# Designing a minibinder for an HTH domain-containing protein from Bacillales

Target sequence: MTDSSKFPVNRRRFTALEIRQLEASPNVLHMSEKAITYSPEFKVKALKGYQQGKPPQHIFIEAGFQLSIICNRKPNECLKRWRERTSRGTPR

Starting binder sequence: QNISEKELNEKIIEVLRIFLRLDGGNHDAYLKKLSSEELRKFFSTLAEVYEKNSGLEEIKDPKKRKKYKKRLDKGIKLKKEVEKLLQ

Every structure and outcome here is computed, and none rests on a binding measurement.

## 1. Tyr30Glu

Does Tyr30Glu push the binder's predicted affinity up or down?

Prediction: Down. In the starting design, our current lead, Tyr30 in helix 2 lies against the target's Gly53, Lys54, Pro55 and His58. With glutamate there, the mutant cannot be placed reliably on the target. A short, charged side chain probably cannot cover this patch as a broad ring does.

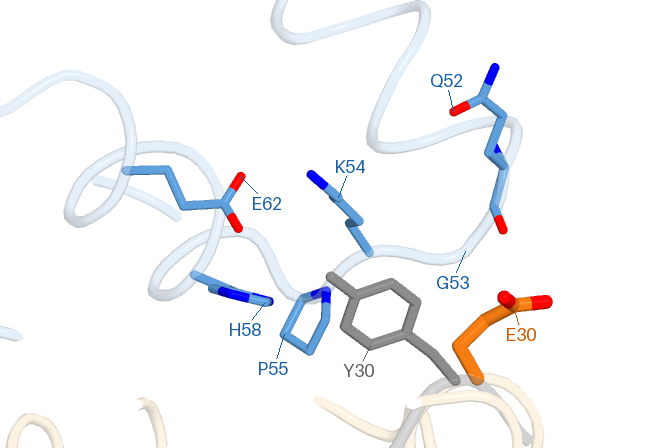
Tyr30Glu beside target Gly53, Lys54, Pro55 and His58, with the old side chain gray, the new one orange and target residues blue. Throughout, dashed lines are the polar contacts of just the one model drawn; a bond that most other predictions lack is treated as absent in the text.

## 2. Pro62Gln

Is the Pro62Gln mutant expected to keep, gain or lose binding?

Prediction: Likely to keep it. Neither proline nor glutamine at this position in binder helix 4 makes lasting contact with the target. The current lead stays.

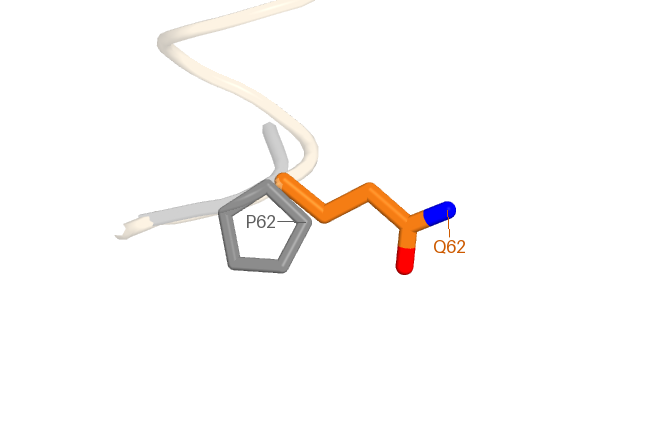
Pro62Gln, with the old binder overlaid on the new pose and no target residue near enough to draw.

## 3. Lys60Arg and Arg65Lys

Do Lys60Arg and Arg65Lys enhance modelled affinity over the current lead?

Prediction: No, it is comparable. Both substitutions preserve a positive charge. In a binder loop, Arg60 grazes target Asn10 where lysine had no stable contact, while position 65 in helix 4 stays unengaged. Neither is kept.

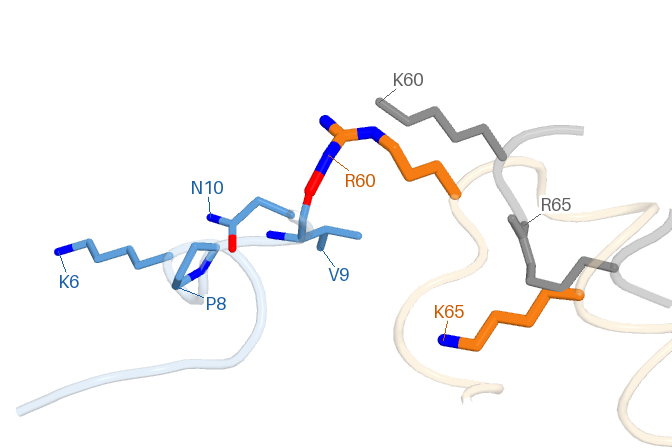
Lys60Arg and Arg65Lys with target Lys6, Pro8, Val9 and Asn10.

## 4. Phe42Gln

Which way would you expect Phe42Gln to move affinity?

Prediction: Sharply down. Phe42, in binder helix 3, rests against the target's Pro55, His58 and Ile61, and the mutant yields no dependable complex. This largely nonpolar surface seems poorly served by a polar amide.

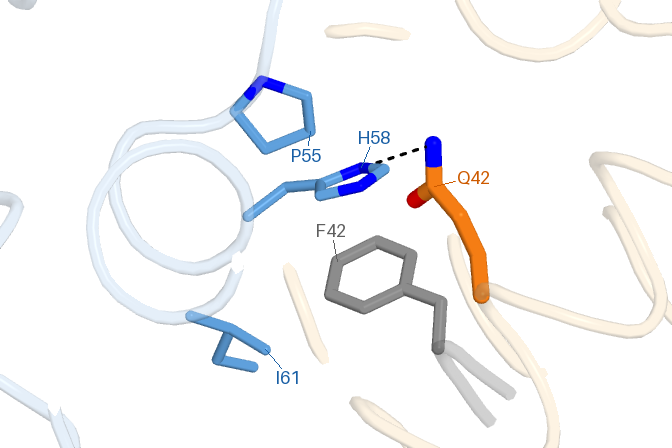
Phe42Gln with target Pro55, His58 and Ile61.

## 5. Pro62Gly

Should we expect Pro62Gly to preserve, strengthen or weaken binding?

Prediction: Likely to preserve it. Glycine is far more flexible than proline, but neither engages the target here. The current lead is unchanged.

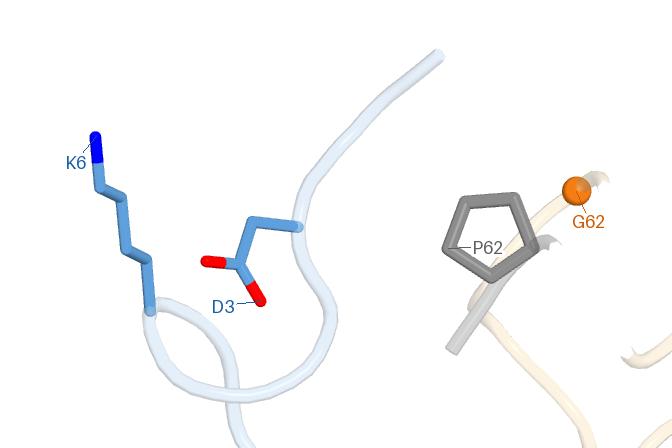
Pro62Gly with target Asp3 and Lys6.

## 6. Phe42Met, Glu57Arg and Glu58Lys

Does combining Phe42Met, Glu57Arg and Glu58Lys improve predicted affinity?

Prediction: No, it is diminished. Met42 holds on to target Pro55 and His58 but loses Ile61, and binder Leu20 loses target Gln57. In the binder's loop, position 57 makes no lasting contact either way, while position 58 trades contact with target Val9 for a glancing approach to Arg73. Losing the ring could be costly, as could bringing lysine near arginine, but the effects cannot be separated.

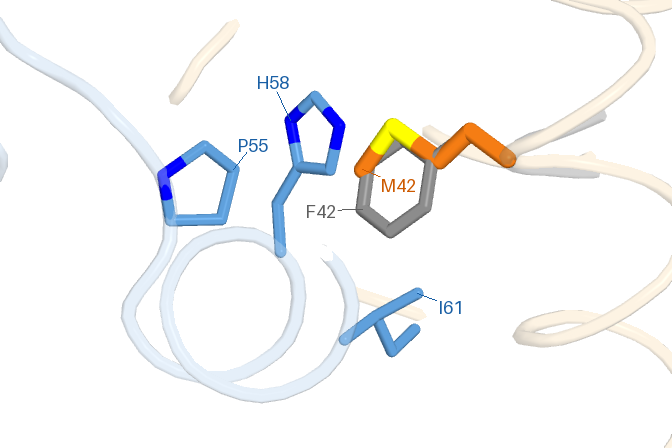
Phe42Met with target Pro55, His58 and Ile61.

## 7. Asp23Ser and Arg65Ile

What is your view: do Asp23Ser and Arg65Ile raise or lower computed affinity?

Prediction: They lower it. Asp23, in binder helix 1, only skims the target's Gln57, Arg73 and Asn76. Ser23 forms a hydrogen bond to Gln57 and a backbone hydrogen bond with Asn76, and the previously unengaged position 65 now meets target Phe7. However, binder Phe42 loses target Ile61. That loss, or the missing negative charge near Arg73, may outweigh the new contacts.

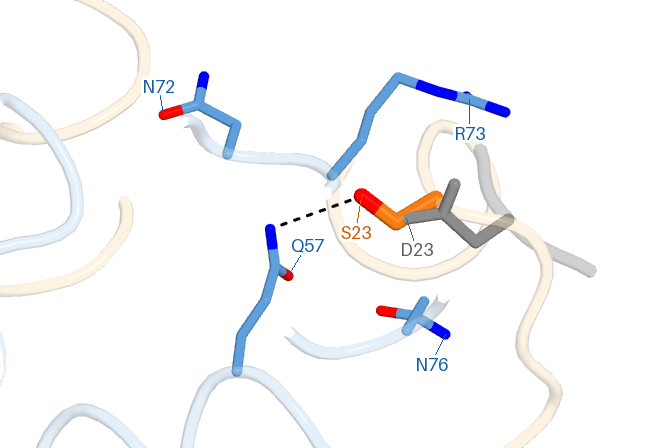
Asp23Ser with target Gln57, Asn72, Arg73 and Asn76.

## 8. Arg65Lys

On its own, is Arg65Lys expected to keep, gain or lose binding?

Prediction: Likely to keep it. Neither basic side chain settles against the target, consistent with the third mutant. The current lead stands.

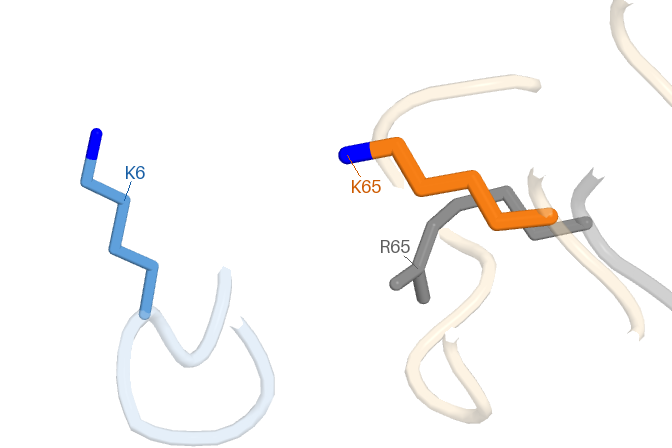
Arg65Lys with target Lys6.

## 9. Leu20Val, Leu46Lys and Asn53Gln

Does the Leu20Val, Leu46Lys and Asn53Gln mutant show enhanced predicted affinity?

Prediction: No, it is greatly diminished. In the current lead, Leu20 in helix 1 contacts target Pro55 and Gln57, Leu46 in helix 3 also meets Gln57, and the loop residue Asn53 brushes target Asn72. The mutant has no reliable binding position. Shortening one leucine and replacing the other with a charge plausibly disrupts packing around Gln57, though no single substitution can be blamed.

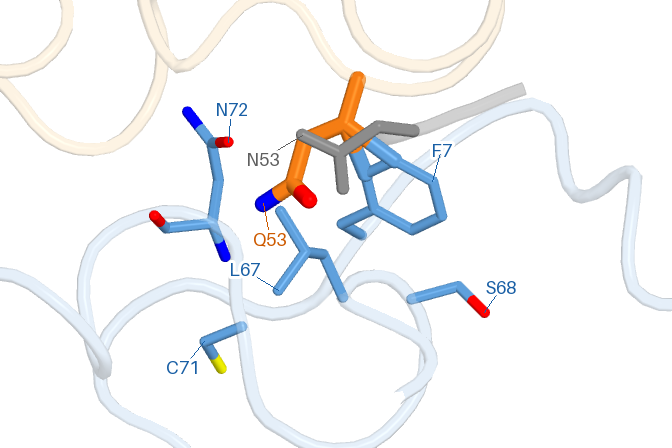
Asn53Gln with target Leu67, Ser68, Cys71 and Asn72.

## 10. Pro62Phe

Does Pro62Phe send modelled affinity up or down?

Prediction: Neither direction, it seems. Even a large ring finds no lasting partner on the target. Glutamine, glycine and phenylalanine all behave much like proline, suggesting that binder position 62 lies outside the working interface. Proline stays.

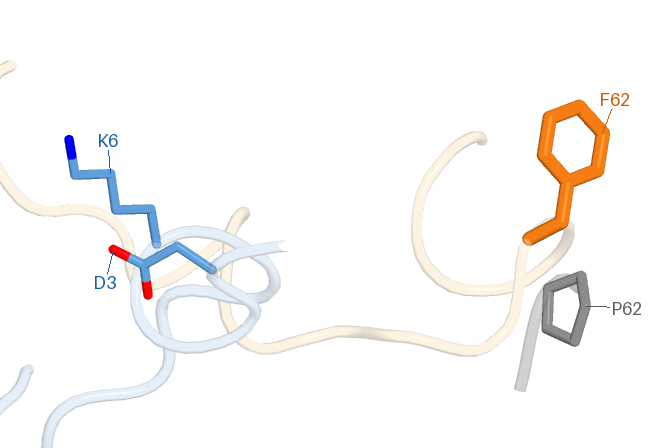
Pro62Phe with target Asp3 and Lys6.

## 11. Asp23Gln

Would you expect Asp23Gln to maintain, gain or lose binding?

Prediction: Likely to gain binding. Where aspartate only skimmed the target, glutamine settles against its Asn72 and Arg73. The extra carbon probably supplies useful reach, and the gain comes even though binder Phe42 loses target Pro55. This mutant becomes the current lead.

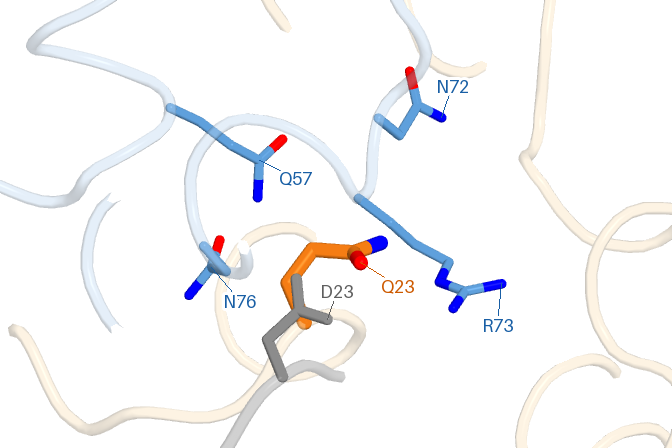
Asp23Gln with target Gln57, Asn72, Arg73 and Asn76.

## 12. Gln23Glu, Glu48Asn and Asn53Asp

Do Gln23Glu, Glu48Asn and Asn53Asp enhance predicted affinity over the current lead?

Prediction: Yes, it is enhanced. Position 23 shifts from target Asn72 and Arg73 to Arg73 and Asn76, and binder Phe42 regains target Pro55. Position 48 in helix 3 remains unengaged, while position 53 goes from a backbone hydrogen bond with target Asn72 to a faint contact. Glutamate offers glutamine's reach plus a charge complementary to arginine, a plausible but unisolated source of the gain. All three substitutions enter the current lead.

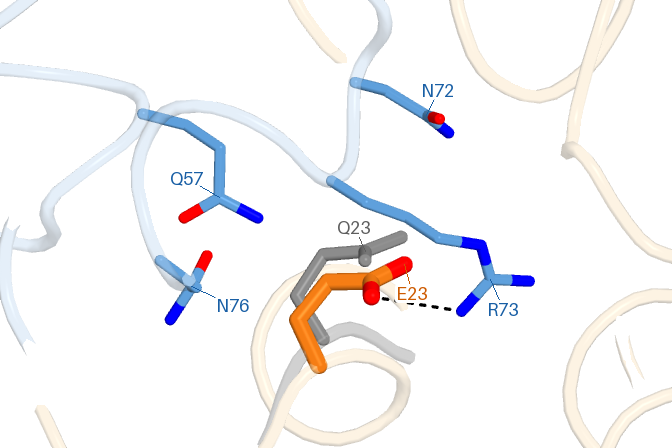
Gln23Glu with target Gln57, Asn72, Arg73 and Asn76.

## 13. Gly24Leu

Is Gly24Leu predicted to drive affinity up or down?

Prediction: Far down. Gly24, in the loop after binder helix 1, only brushes target Asn76, yet the mutant has no trustworthy placement. So light a contact does not explain the result. The turn may need a backbone shape that glycine adopts easily, or lack room for leucine.

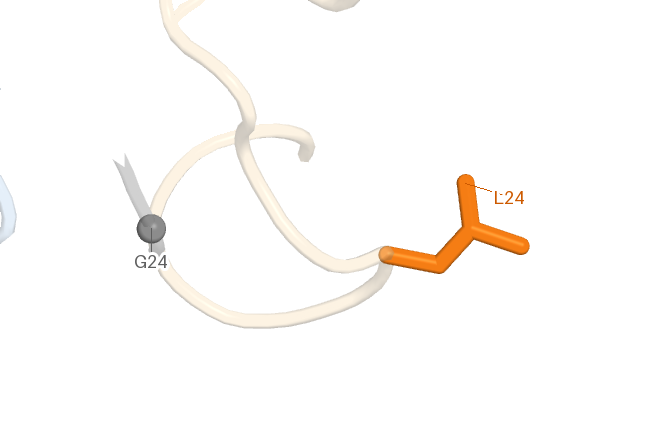
Gly24Leu, with the mutant overlaid on the earlier design's pose and no target residue near enough to draw.

## 14. Tyr68Phe

Is Tyr68Phe expected to retain, gain or lose binding?

Prediction: Likely to lose binding. Tyr68, in binder helix 4, lightly touches target Asn72 and Arg73, whereas phenylalanine makes no lasting contact. The two differ only by a hydroxyl, which suggests that this polar tip is useful beside these polar target residues.

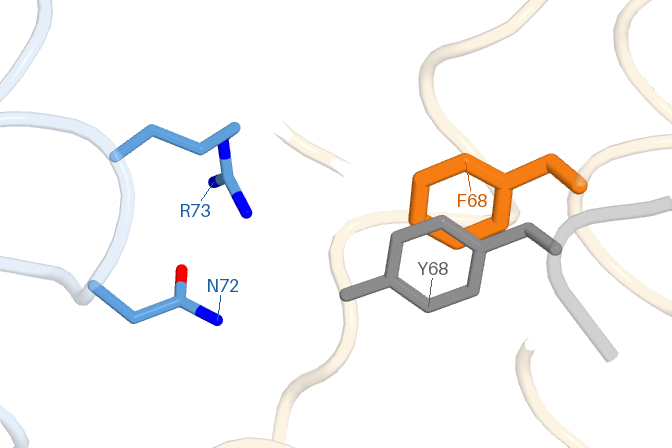
Tyr68Phe with target Asn72 and Arg73.

## 15. Val49Ala and Ser54Pro

Does pairing Val49Ala with Ser54Pro enhance computed affinity?

Prediction: Yes, it is enhanced. In binder helix 3, Ala49 keeps valine's contact with target Leu67 and adds a backbone hydrogen bond with target Asn72. In the following loop, Ser54's backbone hydrogen bond with Asn72 gives way to one between Pro54 and target Arg73. A smaller side chain may allow a closer approach while proline steadies the loop, but neither is tested alone. Both join the current lead.

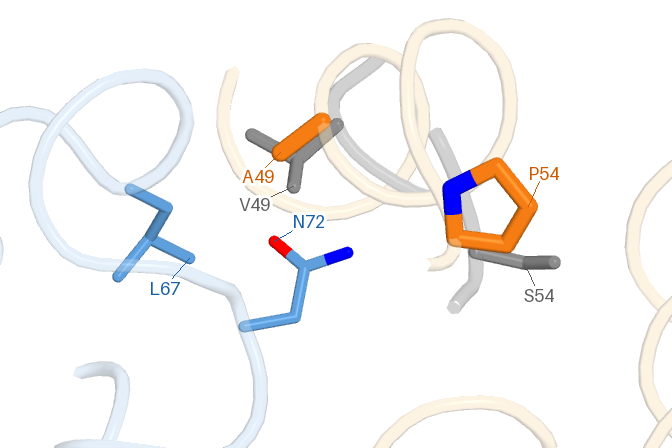
Val49Ala and Ser54Pro with target Leu67 and Asn72.

## 16. Tyr30Asp, Tyr50Asn and Glu57Trp

Where do Tyr30Asp, Tyr50Asn and Glu57Trp take predicted affinity, up or down?

Prediction: Steeply down. In the current lead, Tyr30 covers target Gly53 through Pro55 and hydrogen-bonds to His58. Tyr50, in helix 3, hydrogen-bonds to target Gln57 and leans on Asn72, while binder Glu57 is unengaged. The mutant gives no credible complex. Losing both rings is a likely cause, in keeping with Tyr30Glu, although the tryptophan's role is unknown.

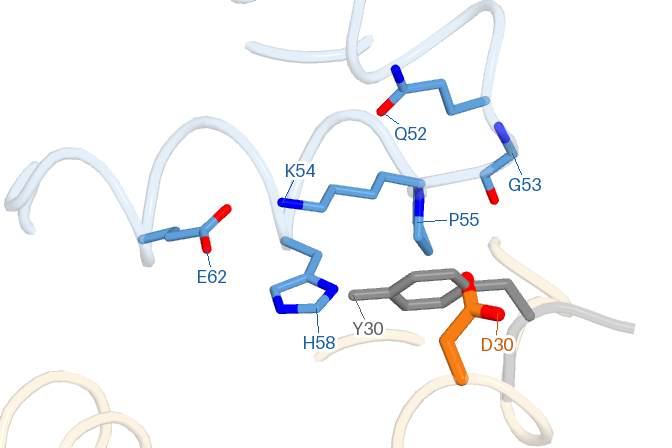
Tyr30Asp with target Gly53, Lys54, Pro55 and His58.

## 17. Phe42Leu, Ala49Lys and Lys60Ala

With Phe42Leu, Ala49Lys and Lys60Ala, is the binder expected to keep, gain or lose binding?

Prediction: Likely to lose a great deal. Leu42 retains target His58 but gives up Pro55 and Ile61. Lys49 still reaches target Leu67 but lacks alanine's backbone hydrogen bond with Asn72. Binder position 60 has no stable contact before or after. Too little bulk at 42 and too much at 49 could both contribute.

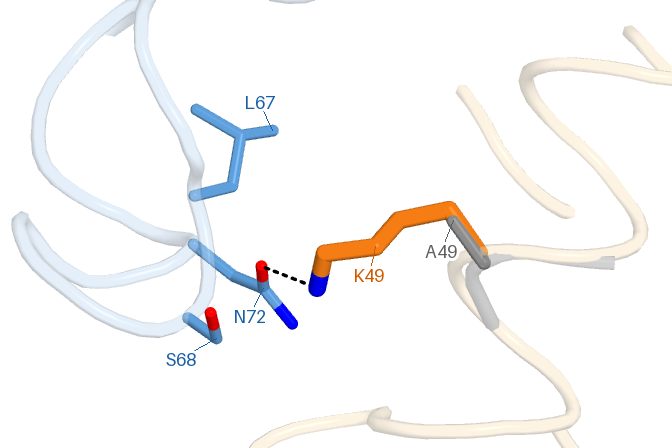
Ala49Lys with target Leu67, Ser68 and Asn72, the old binder overlaid on the new pose.

## 18. Leu20Tyr, Phe42Tyr and Tyr50Phe

Do Leu20Tyr, Phe42Tyr and Tyr50Phe enhance modelled affinity over the current lead?

Prediction: No, it is much diminished. Tyr20 keeps leucine's contacts with target Pro55 and Gln57 and adds packing and a hydrogen bond with His58. Tyr42 keeps target His58 and Ile61 and hydrogen-bonds to Glu62, but loses Pro55. Phe50 still meets target Asn72 but has no hydroxyl to offer Gln57.

Elsewhere, binder Glu23 loses target Asn76, binder Leu34 loses target His58, and binder Gly55 loses its backbone hydrogen bond with target Arg73. These scattered losses suggest a shifted fit that the new hydrogen bonds cannot offset, though the blame cannot be divided among the substitutions.

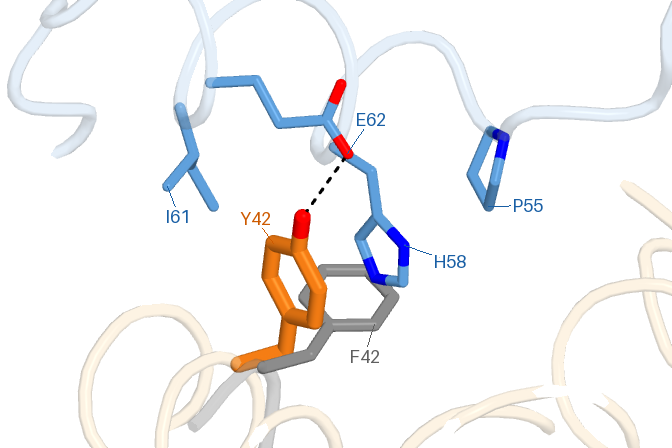
Phe42Tyr with target Pro55, His58, Ile61 and Glu62.

## What the predictions favor

The best design is mutant 15, which carries Asp23Glu, Glu48Asn, Val49Ala, Asn53Asp and Ser54Pro relative to the start. It is predicted to bind far better than the starting design, through a confidently modelled interface.

Final binder sequence: QNISEKELNEKIIEVLRIFLRLEGGNHDAYLKKLSSEELRKFFSTLANAYEKDPGLEEIKDPKKRKKYKKRLDKGIKLKKEVEKLLQ

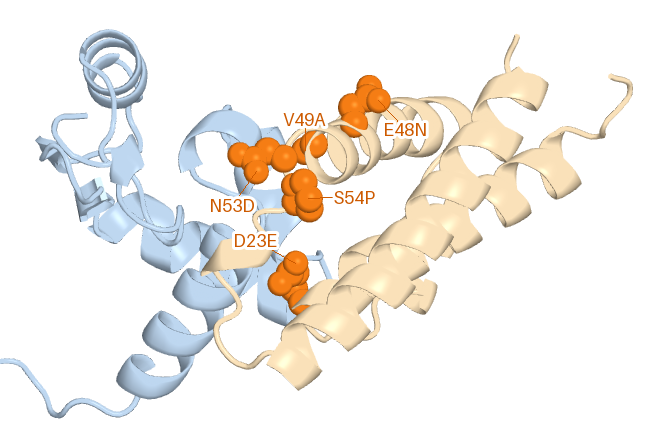
The whole final complex, with the target pale blue, the binder pale orange and side chains that differ from the start as orange spheres.

Around target Pro55, His58 and Ile61, the predictions favor aromatic and nonpolar coverage. Binder Tyr30 and Phe42 appear central, and every mutant replacing either fares worse. They are supported by binder Leu20, His27, Leu34 and Thr45. Target Gln57 is met by the binder's Leu20 and Leu46 and by a hydrogen bond from Tyr50.

Around target Asn72 and Arg73, the predictions favor polar groups with enough reach, and a close backbone approach. In the final model, binder Glu23 and Glu58 form salt bridges with Arg73, and Tyr68 hydrogen-bonds to it. Binder Ala49 and Asp53 make backbone hydrogen bonds with Asn72, as Pro54 and Gly55 do with Arg73. A small residue at 49 and proline at 54 are favored as a pair.

The predictions discourage acidic side chains at binder position 30, a polar amide at 42, bulk in place of Gly24, and removal of Tyr68's hydroxyl. Varying position 62, or swapping basic residues at 60 and 65, offers little. New hydrogen bonds appear to be a poor bargain when they come at the expense of the established fit.